User: The target is ribonuclease P protein subunit p14: MPAPATSYERIVYKNPSEYHYMKVHLEFQDGGVGLTAAQFKQLLISALKDLFGEVDAALPLDVLTYEEKTLSAILRICSSGLVKLWSSLTLLGSYKGKNCAFRVIQVSPFLLALSGNSRELVLN

The starting design is a 76-residue minibinder: FWHTIQKIILKTWRKVTNKKVRRIIVKIVVKITKLPLKIIKLPRQRPRRRVRRQIRKLQRKTRRNVRKTRRIFRAA

Predicted complex (target, then binder):
């Protein structure tokens, strides 16, 4: 008989849906900077990589919505990566030589709680 | 609230080049980030006054930690 799965594998299967959602806004000091959705996601990954290394940068991170005009997004991150992602956004201060900062507007384990009252999700 | 704290942290972060000091800043930011998470986990359907008191308490603790961090970085 093969040995049972390790506790590491059992933990993964027990908690497969533990995600947190972040509503964020990227502000530029001088304004007028646009990012595509791909550029925005790469910025997030690079910020994680710079502070916590490539293993943590490979954590499941999704941009669920992105509004290019407002530089606003709803992100999904595995719960084990939430603090690392939030800390990386806090310390991100430039993009292509221009001063910027992320503003974390809301964080919740429940997507519907991000607006406080909405029950409906609009996927992009 | 978080925007103000972040501006202070970023001003210091941009000036510091020492790798050990930068690692300390990362640890402090991680610790400060965990405080708002405690607020988010509180049930919002429960009495709003008790939740407001806990949020205010955590906000005051966060401000004190930022002030201490700012003093440490100015001395460096």
């Amino acid at each position: 008989m093969p040995a049972p799965a390790t506790s590491y594998e059992r933990i993964v299967y027990k908690n497969p849906s533990e995600y947190h959602y972040m509503k964020v806004h990227l502000e530029f000091q001088d304004g007028g900077v646009g990012l595509t959705a791909a550029q925005f996601k790469q910025l997030l990954i690079s910020a994680l990589k710079d502070l916590f290394g490539e293993v943590d940068a490979a954590l499941p991170l999704d941009v669920l919505t992105y509004e290019e005009k407002t530089l606003s997004a709803i992100l999904r991150i595995c719960s084990s990566g939430l603090v690392k992602l939030w800390s990386s956004l806090t310390l991100l201060g430039s993009y292509k030589g221009k001063n910027c900062a992320f503003r974390v507007i809301q964080v919740s384990p429940f997507l519907l709680a991000l607006s406080g009252n909405s029950r409906e999700l609009v996927l992009n | 609230f978080w925007h103000t704290i972040q501006k202070i942290i970023l001003k210091t972060w941009r000036k510091v080049t020492n790798k050990k000091v930068r690692r300390i800043i990362v640890k402090i930011v991680v610790k400060i980030t965990k405080l708002p998470l405690k607020i988010i986990k509180l049930p919002r359907q429960r009495p709003r006054r008790r939740v407001r008191r806990q949020i205010r308490k955590l906000q005051r603790k966060t401000r004190r930690n930022v002030r201490k961090t700012r003093r440490i970085f100015r001395a460096a």

Where do they meet?

Model: Two binder helices cover a largely hydrophobic patch that includes the target's helical residues Val83, Trp86, Thr90 and Leu91. Beside it, the target's Gly93 loop and Cys100 to Arg103 strand offer backbone hydrogen bonds, and its tail, ending at Asn124, lies nearby. All structures and binding outcomes here are computational predictions, not measurements. Each candidate is compared with the baseline, the best design so far.

User: What does V29I do in the binder's second helix?

Model: Val29 sits against the target's Ser87, Thr90 and Leu91. With isoleucine, the candidate is predicted to bind far worse. No reliable bound arrangement emerges, so the reason is uncertain, but the spot may lack room for even one more carbon.

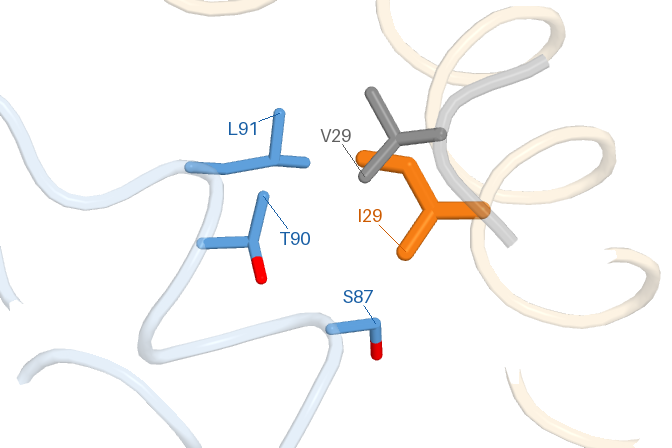
V29I is shown with the old side chain gray, the new one orange, and target Ser87, Thr90 and Leu91 blue. Only one of the repeated predictions is pictured each time, with dashes for its possible hydrogen bonds; only those that persist from model to model count as bonds in the text.

User: How about P36F with P43H?

Model: In the same helix, Pro36 touches target Trp86, while Pro43 has no lasting partner. The modelled interface improves greatly, and this becomes the baseline. Phe36 meets target Trp86 and Leu123, and His43 rests on target Leu121 while hydrogen bonding to the Arg119 backbone. Binder Arg44 also reaches target Pro109. Added packing and the removal of two helix-disrupting prolines may both help, though neither mutation can be credited alone.

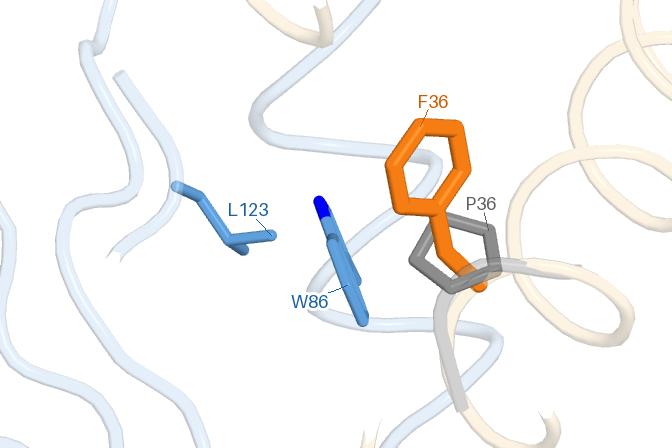
P36F is shown beside target Trp86 and Leu123.

User: And R14Y, in the first helix?

Model: Arg14 lies against target Gly93 and hydrogen bonds to the backbone there and at Cys100. The mutation is expected to reduce affinity and is dropped. Tyr14 finds no stable contact, and binder Trp13 loses its bond to the target's Leu91 backbone. Tyrosine probably cannot replace arginine's flexible reach and multiple hydrogen bond donors.

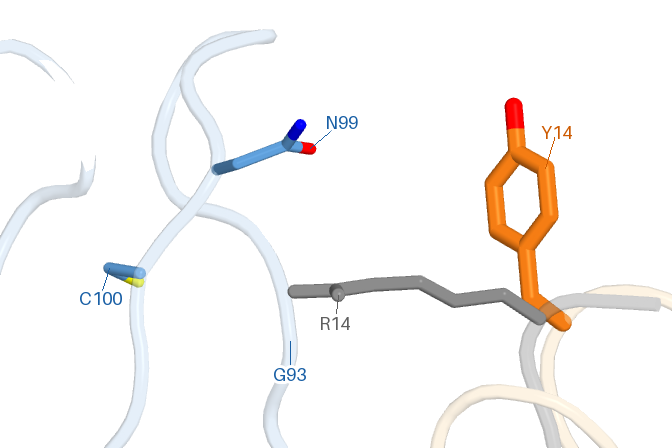
R14Y appears with target Gly93, Asn99 and Cys100.

User: What happens with W2V plus V29Y?

Model: Trp2 covers target Trp86, Thr90 and Leu123, and Val29 meets target Ser87, Thr90 and Leu91. Predicted binding is worse, so the baseline stays. Val2 keeps only Leu123, while Tyr29 adds a hydrogen bond to Thr90 but leaves Leu91. Binder Gln6 also loses its Thr90 bond, and binder Phe36 its Leu123 contact. A gap at position 2, crowding at 29, or both could be responsible.

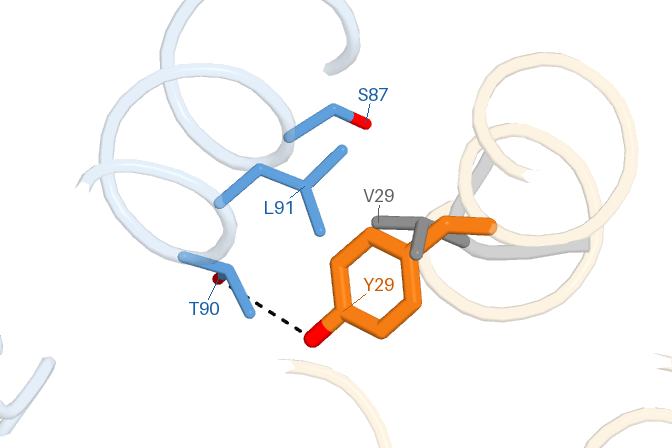
V29Y is drawn with target Ser87, Thr90 and Leu91.

User: What about F1A?

Model: Phe1, at the binder's tip, only grazes target Asn124. Alanine is expected to enhance affinity substantially and is carried forward. Ala1 forms a backbone-to-backbone hydrogen bond with Asn124, which suggests that removing a bulky, little-used ring lets the two chain ends approach.

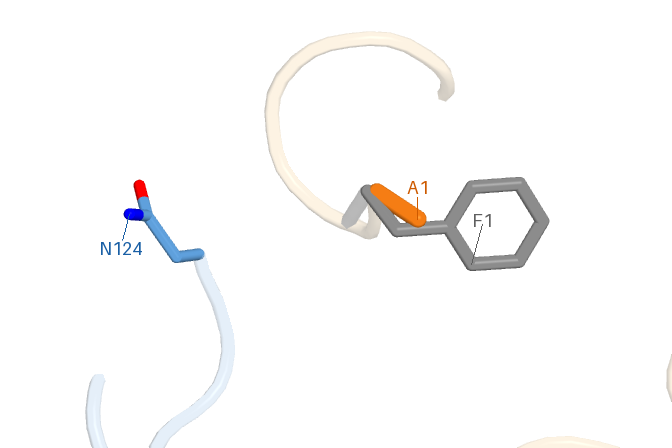
F1A is shown next to target Asn124.

User: How do H3S and T33V fare together?

Model: His3 leans on target Arg103 and hydrogen bonds to it, and Thr33 touches target Val83 and Trp86. Predicted binding is about the same, and neither mutation is kept. Val33 retains both partners. Ser3 bonds to target Asn124 instead, and binder Trp2 gains a backbone bond to target Leu123, but Ala1 loses its bond and binder Val30 leaves target Phe52. Gains and losses may cancel.

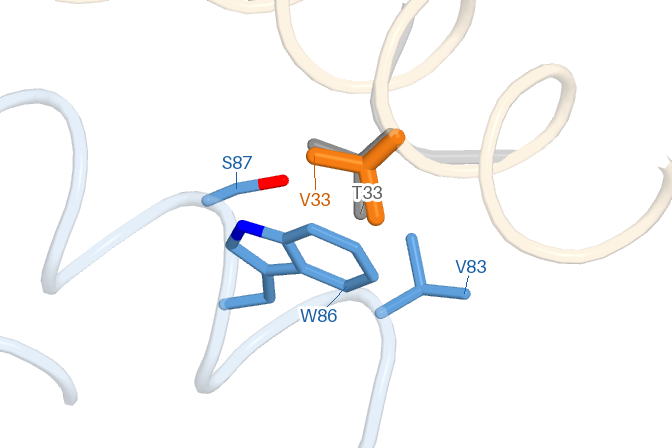
T33V appears with target Val83, Trp86 and Ser87.

User: And T33V paired with L37I?

Model: Thr33 meets target Val83 and Trp86, and Leu37, a turn along the helix, meets target Leu82. Expected affinity hardly changes, leaving the baseline in place. Val33 keeps its contacts and Ile37 adds Trp86, while binder Trp13 loses its bond to target Leu91. Both replacements resemble the originals in size, which probably makes them tolerable.

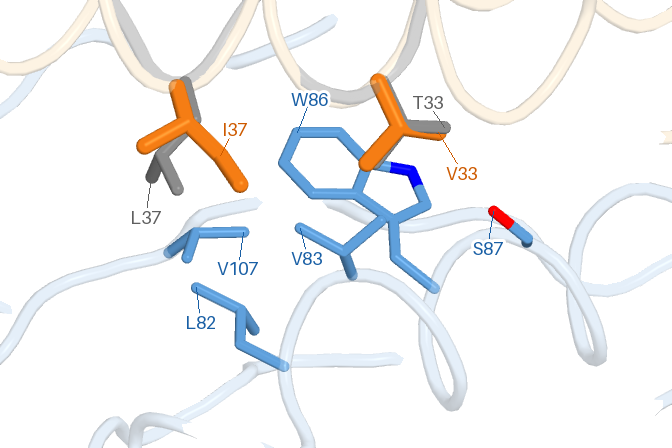
T33V and L37I are shown among target Leu82, Val83, Trp86, Ser87 and Val107.

User: What does I40W do?

Model: Ile40, in the second helix, nestles against target Trp86 and Leu123. The modelled interface deteriorates, so isoleucine stays. Trp40 instead contacts target Ser108, Pro109, Glu120 and Leu121. Binder Phe36 loses Trp86, binder His43 loses Leu121, and the Ala1 bond disappears. The large ring seems to gain its contacts at its neighbours' expense.

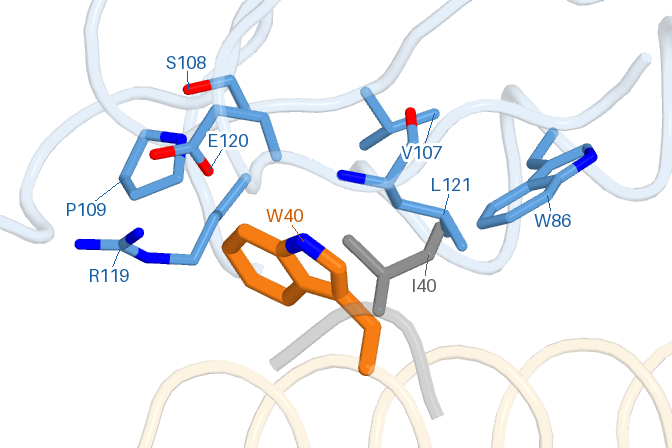
I40W is drawn with target residues including Trp86, Ser108, Pro109, Glu120 and Leu121.

User: How about Q6H?

Model: From the first helix, Gln6 touches target Thr90 and hydrogen bonds to the backbone there and at Phe102. The candidate is predicted to bind about equally well and is not adopted. His6 reproduces these interactions, so its polar ring can apparently stand in for the amide.

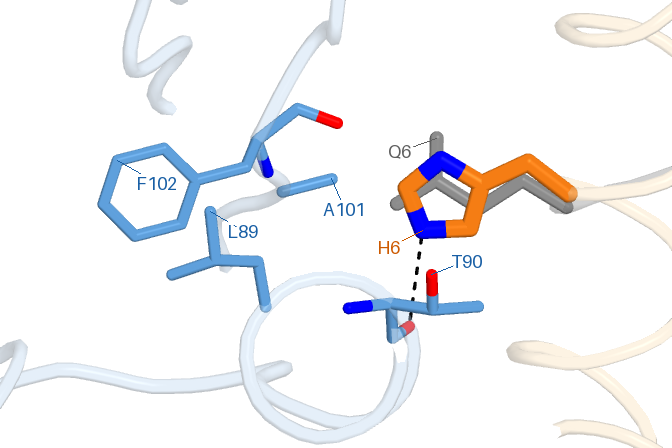
Q6H appears with target Leu89, Thr90, Ala101 and Phe102.

User: And I9V?

Model: Ile9, a turn further on, rests on target Thr90. Expected affinity is essentially unchanged, and the baseline stands. Val9 only brushes target Thr90 and Leu91, and the Ala1 bond is lost, suggesting that neither that bond nor this packing is decisive.

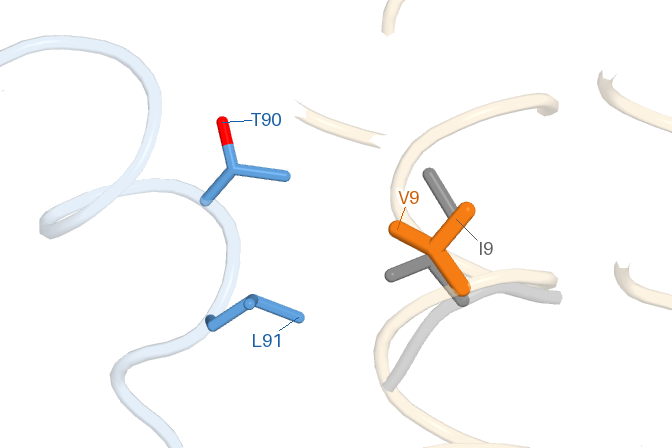
I9V is shown beside target Thr90 and Leu91.

User: What happens with W13M?

Model: Trp13, in the first helix, contacts target Leu51 and Leu91 and hydrogen bonds to the latter's backbone. Predicted binding holds level, so the baseline is unchanged. Met13 touches just Leu91. Binder Val26 gains Leu91 and binder Thr33 bonds to target Ser87, while binder Ile9 and Arg14 lose contacts. The big ring appears dispensable.

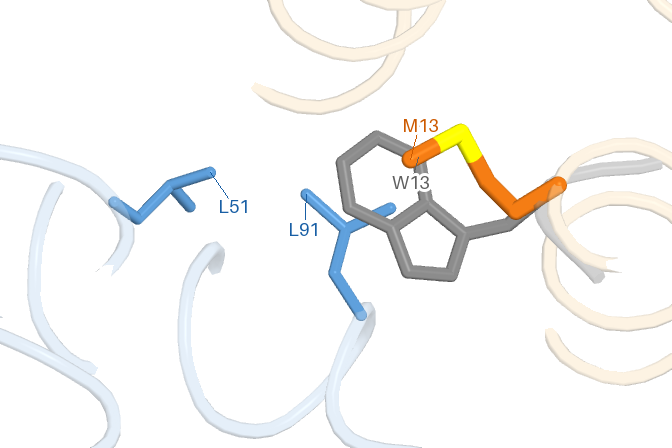
W13M is drawn with target Leu51 and Leu91.

User: What about W13V?

Model: This removes the same tryptophan from target Leu51 and Leu91. The candidate is predicted to bind better and becomes the baseline. Val13 and binder Val26 both touch Leu91, and binder Arg44 trades target Phe110 for Glu120, though binder Val26 and Val30 leave target Phe52. A compact side chain may let the helices settle around Leu91, but the contacts do not clearly explain the gain.

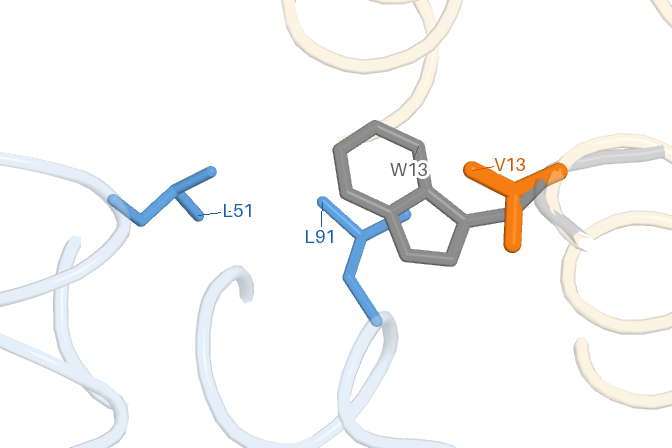
W13V is drawn with target Leu51 and Leu91.

User: How does R14K with L37H fare?

Model: Arg14 bonds to the target backbone at Gly93 and Cys100, and Leu37 now lies on target Leu82 and Trp86. The pair is expected to reduce affinity sharply and is discarded. The complex cannot be modelled with confidence. Lysine may fail to bridge both backbone sites, or polar histidine may suit the hydrophobic patch poorly, but the effects cannot be separated.

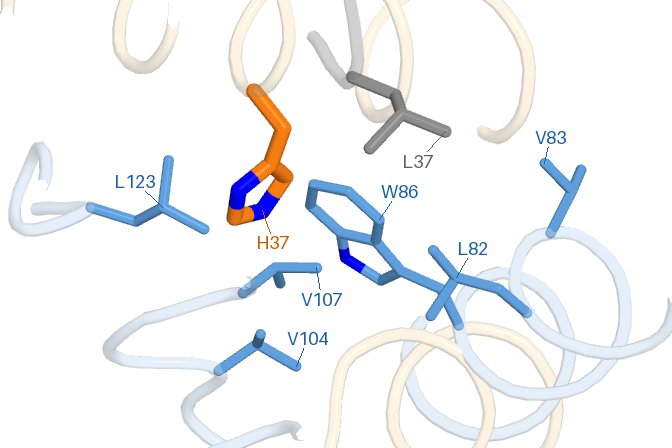
L37H, laid onto the earlier design's pose, is shown with target residues including Leu82, Val83 and Trp86.

User: And F36Y with I39F?

Model: Phe36 spans target Trp86 and Leu123, whereas Ile39 scarcely reaches target Leu121. Here the modelled interface deteriorates badly, and neither mutation is kept. Tyr36 holds only Trp86, and Phe39 has no consistent partner. Despite gains at binder Val30 and Thr33, the binder's first three residues each lose an interaction. The added hydroxyl or the new ring might displace the target's tail.

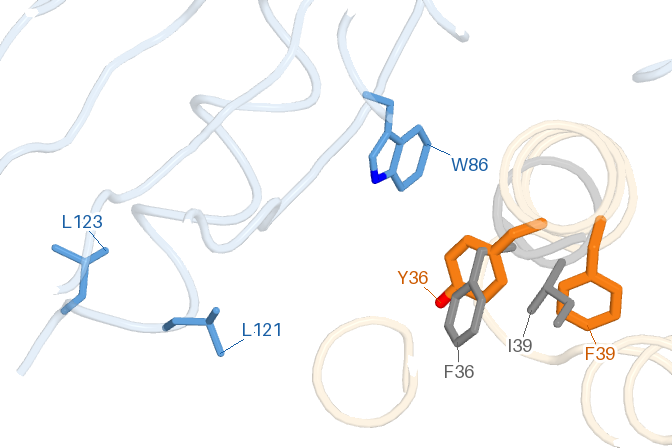
F36Y and I39F appear with target Trp86, Leu121 and Leu123.

User: What does R14I do?

Model: Arg14 bridges the target's Gly93 and Cys100 backbone groups. Predicted binding is far worse, so arginine remains. Ile14 makes no lasting contact, and although binder Thr33 gains a bond, binder Ile9 and Leu10 lose target Thr90 and Ala101, respectively. Isoleucine's side chain cannot hydrogen bond, and as with tyrosine, the missing bridge is the likely cause.

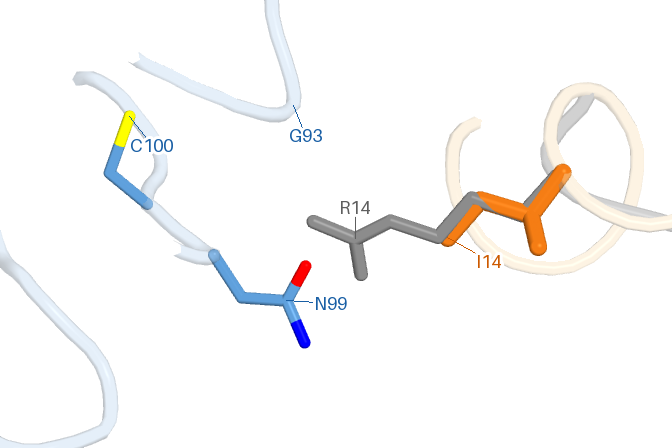
R14I is shown with target Gly93, Asn99 and Cys100.

User: How about T33V with I40Q?

Model: Thr33 touches target Val83 and Trp86, and Ile40 touches target Trp86 and Leu123. Expected affinity stays about level, and the baseline holds. Val33 keeps its partners, while Gln40 swaps packing for a hydrogen bond to the target's Val107 backbone. That bond and binder Val30 regaining target Phe52 may offset losses here and at the binder's first three residues.

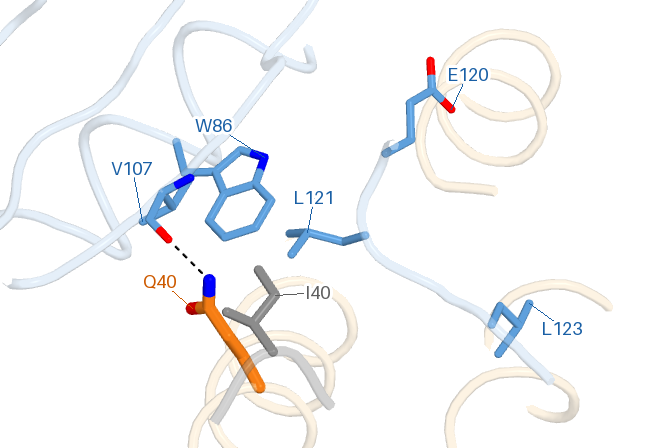
I40Q appears with target Trp86, Val107, Glu120, Leu121 and Leu123.

User: And L10F?

Model: Leu10, in the first helix, fits against target Leu91 and Ala101. Phenylalanine is expected to reduce affinity greatly and is not retained. Phe10 contacts target Gly93 instead, and binder Arg14 loses its bond there. Binder Ala1 and His3 also lose hydrogen bonds, though binder Arg44 gains target Phe110. The ring is probably too bulky for leucine's niche.

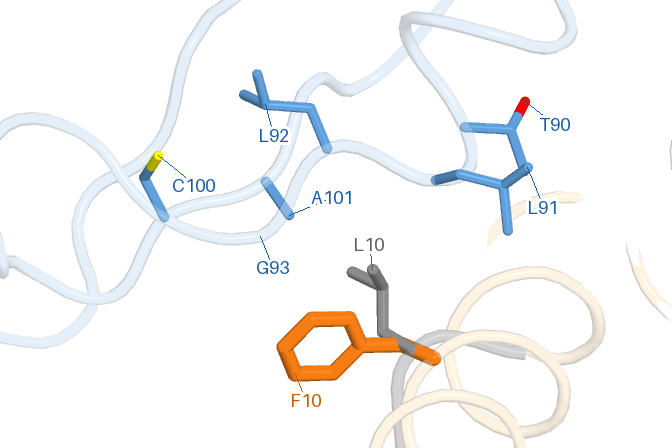
L10F is drawn with target residues including Leu91, Gly93 and Ala101.

User: Which design is best overall?

Model: The one carrying F1A, W13V, P36F and P43H. It is predicted to bind far better than the start, with a confidently modelled interface.

Its sequence is: AWHTIQKIILKTVRKVTNKKVRRIIVKIVVKITKLFLKIIKLHRQRPRRRVRRQIRKLQRKTRRNVRKTRRIFRAA

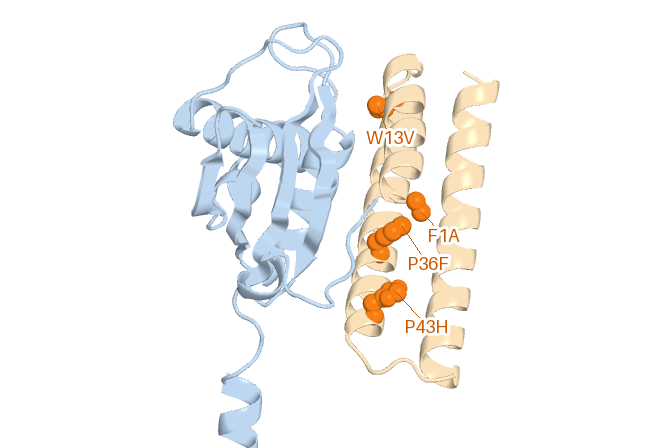
The final complex shows the target in pale blue, the binder in pale orange, and side chains changed from the start as orange spheres.

User: What does this target want from a binder?

Model: The predictions favor closely fitted hydrophobic packing bordered by hydrogen bonds to the target's backbone. Around target Leu91, that means modest side chains: the binder's Leu10, Val13 and Val29. Around target Trp86, the favored design uses Trp2, Phe36, Leu37 and Ile40, with His43 near the target's tail in place of proline. For the polar border, the predictions favor arginine at binder position 14, glutamine or histidine at 6, and a small residue at 1. Binder positions 9 and 33 tolerate valine.

They disfavor extra bulk at binder positions 10, 29 and 40, and any tested replacement of Arg14. Valine at 2, tyrosine at 36, histidine at 37 and phenylalanine at 39 also warrant caution, although each appears only alongside another mutation.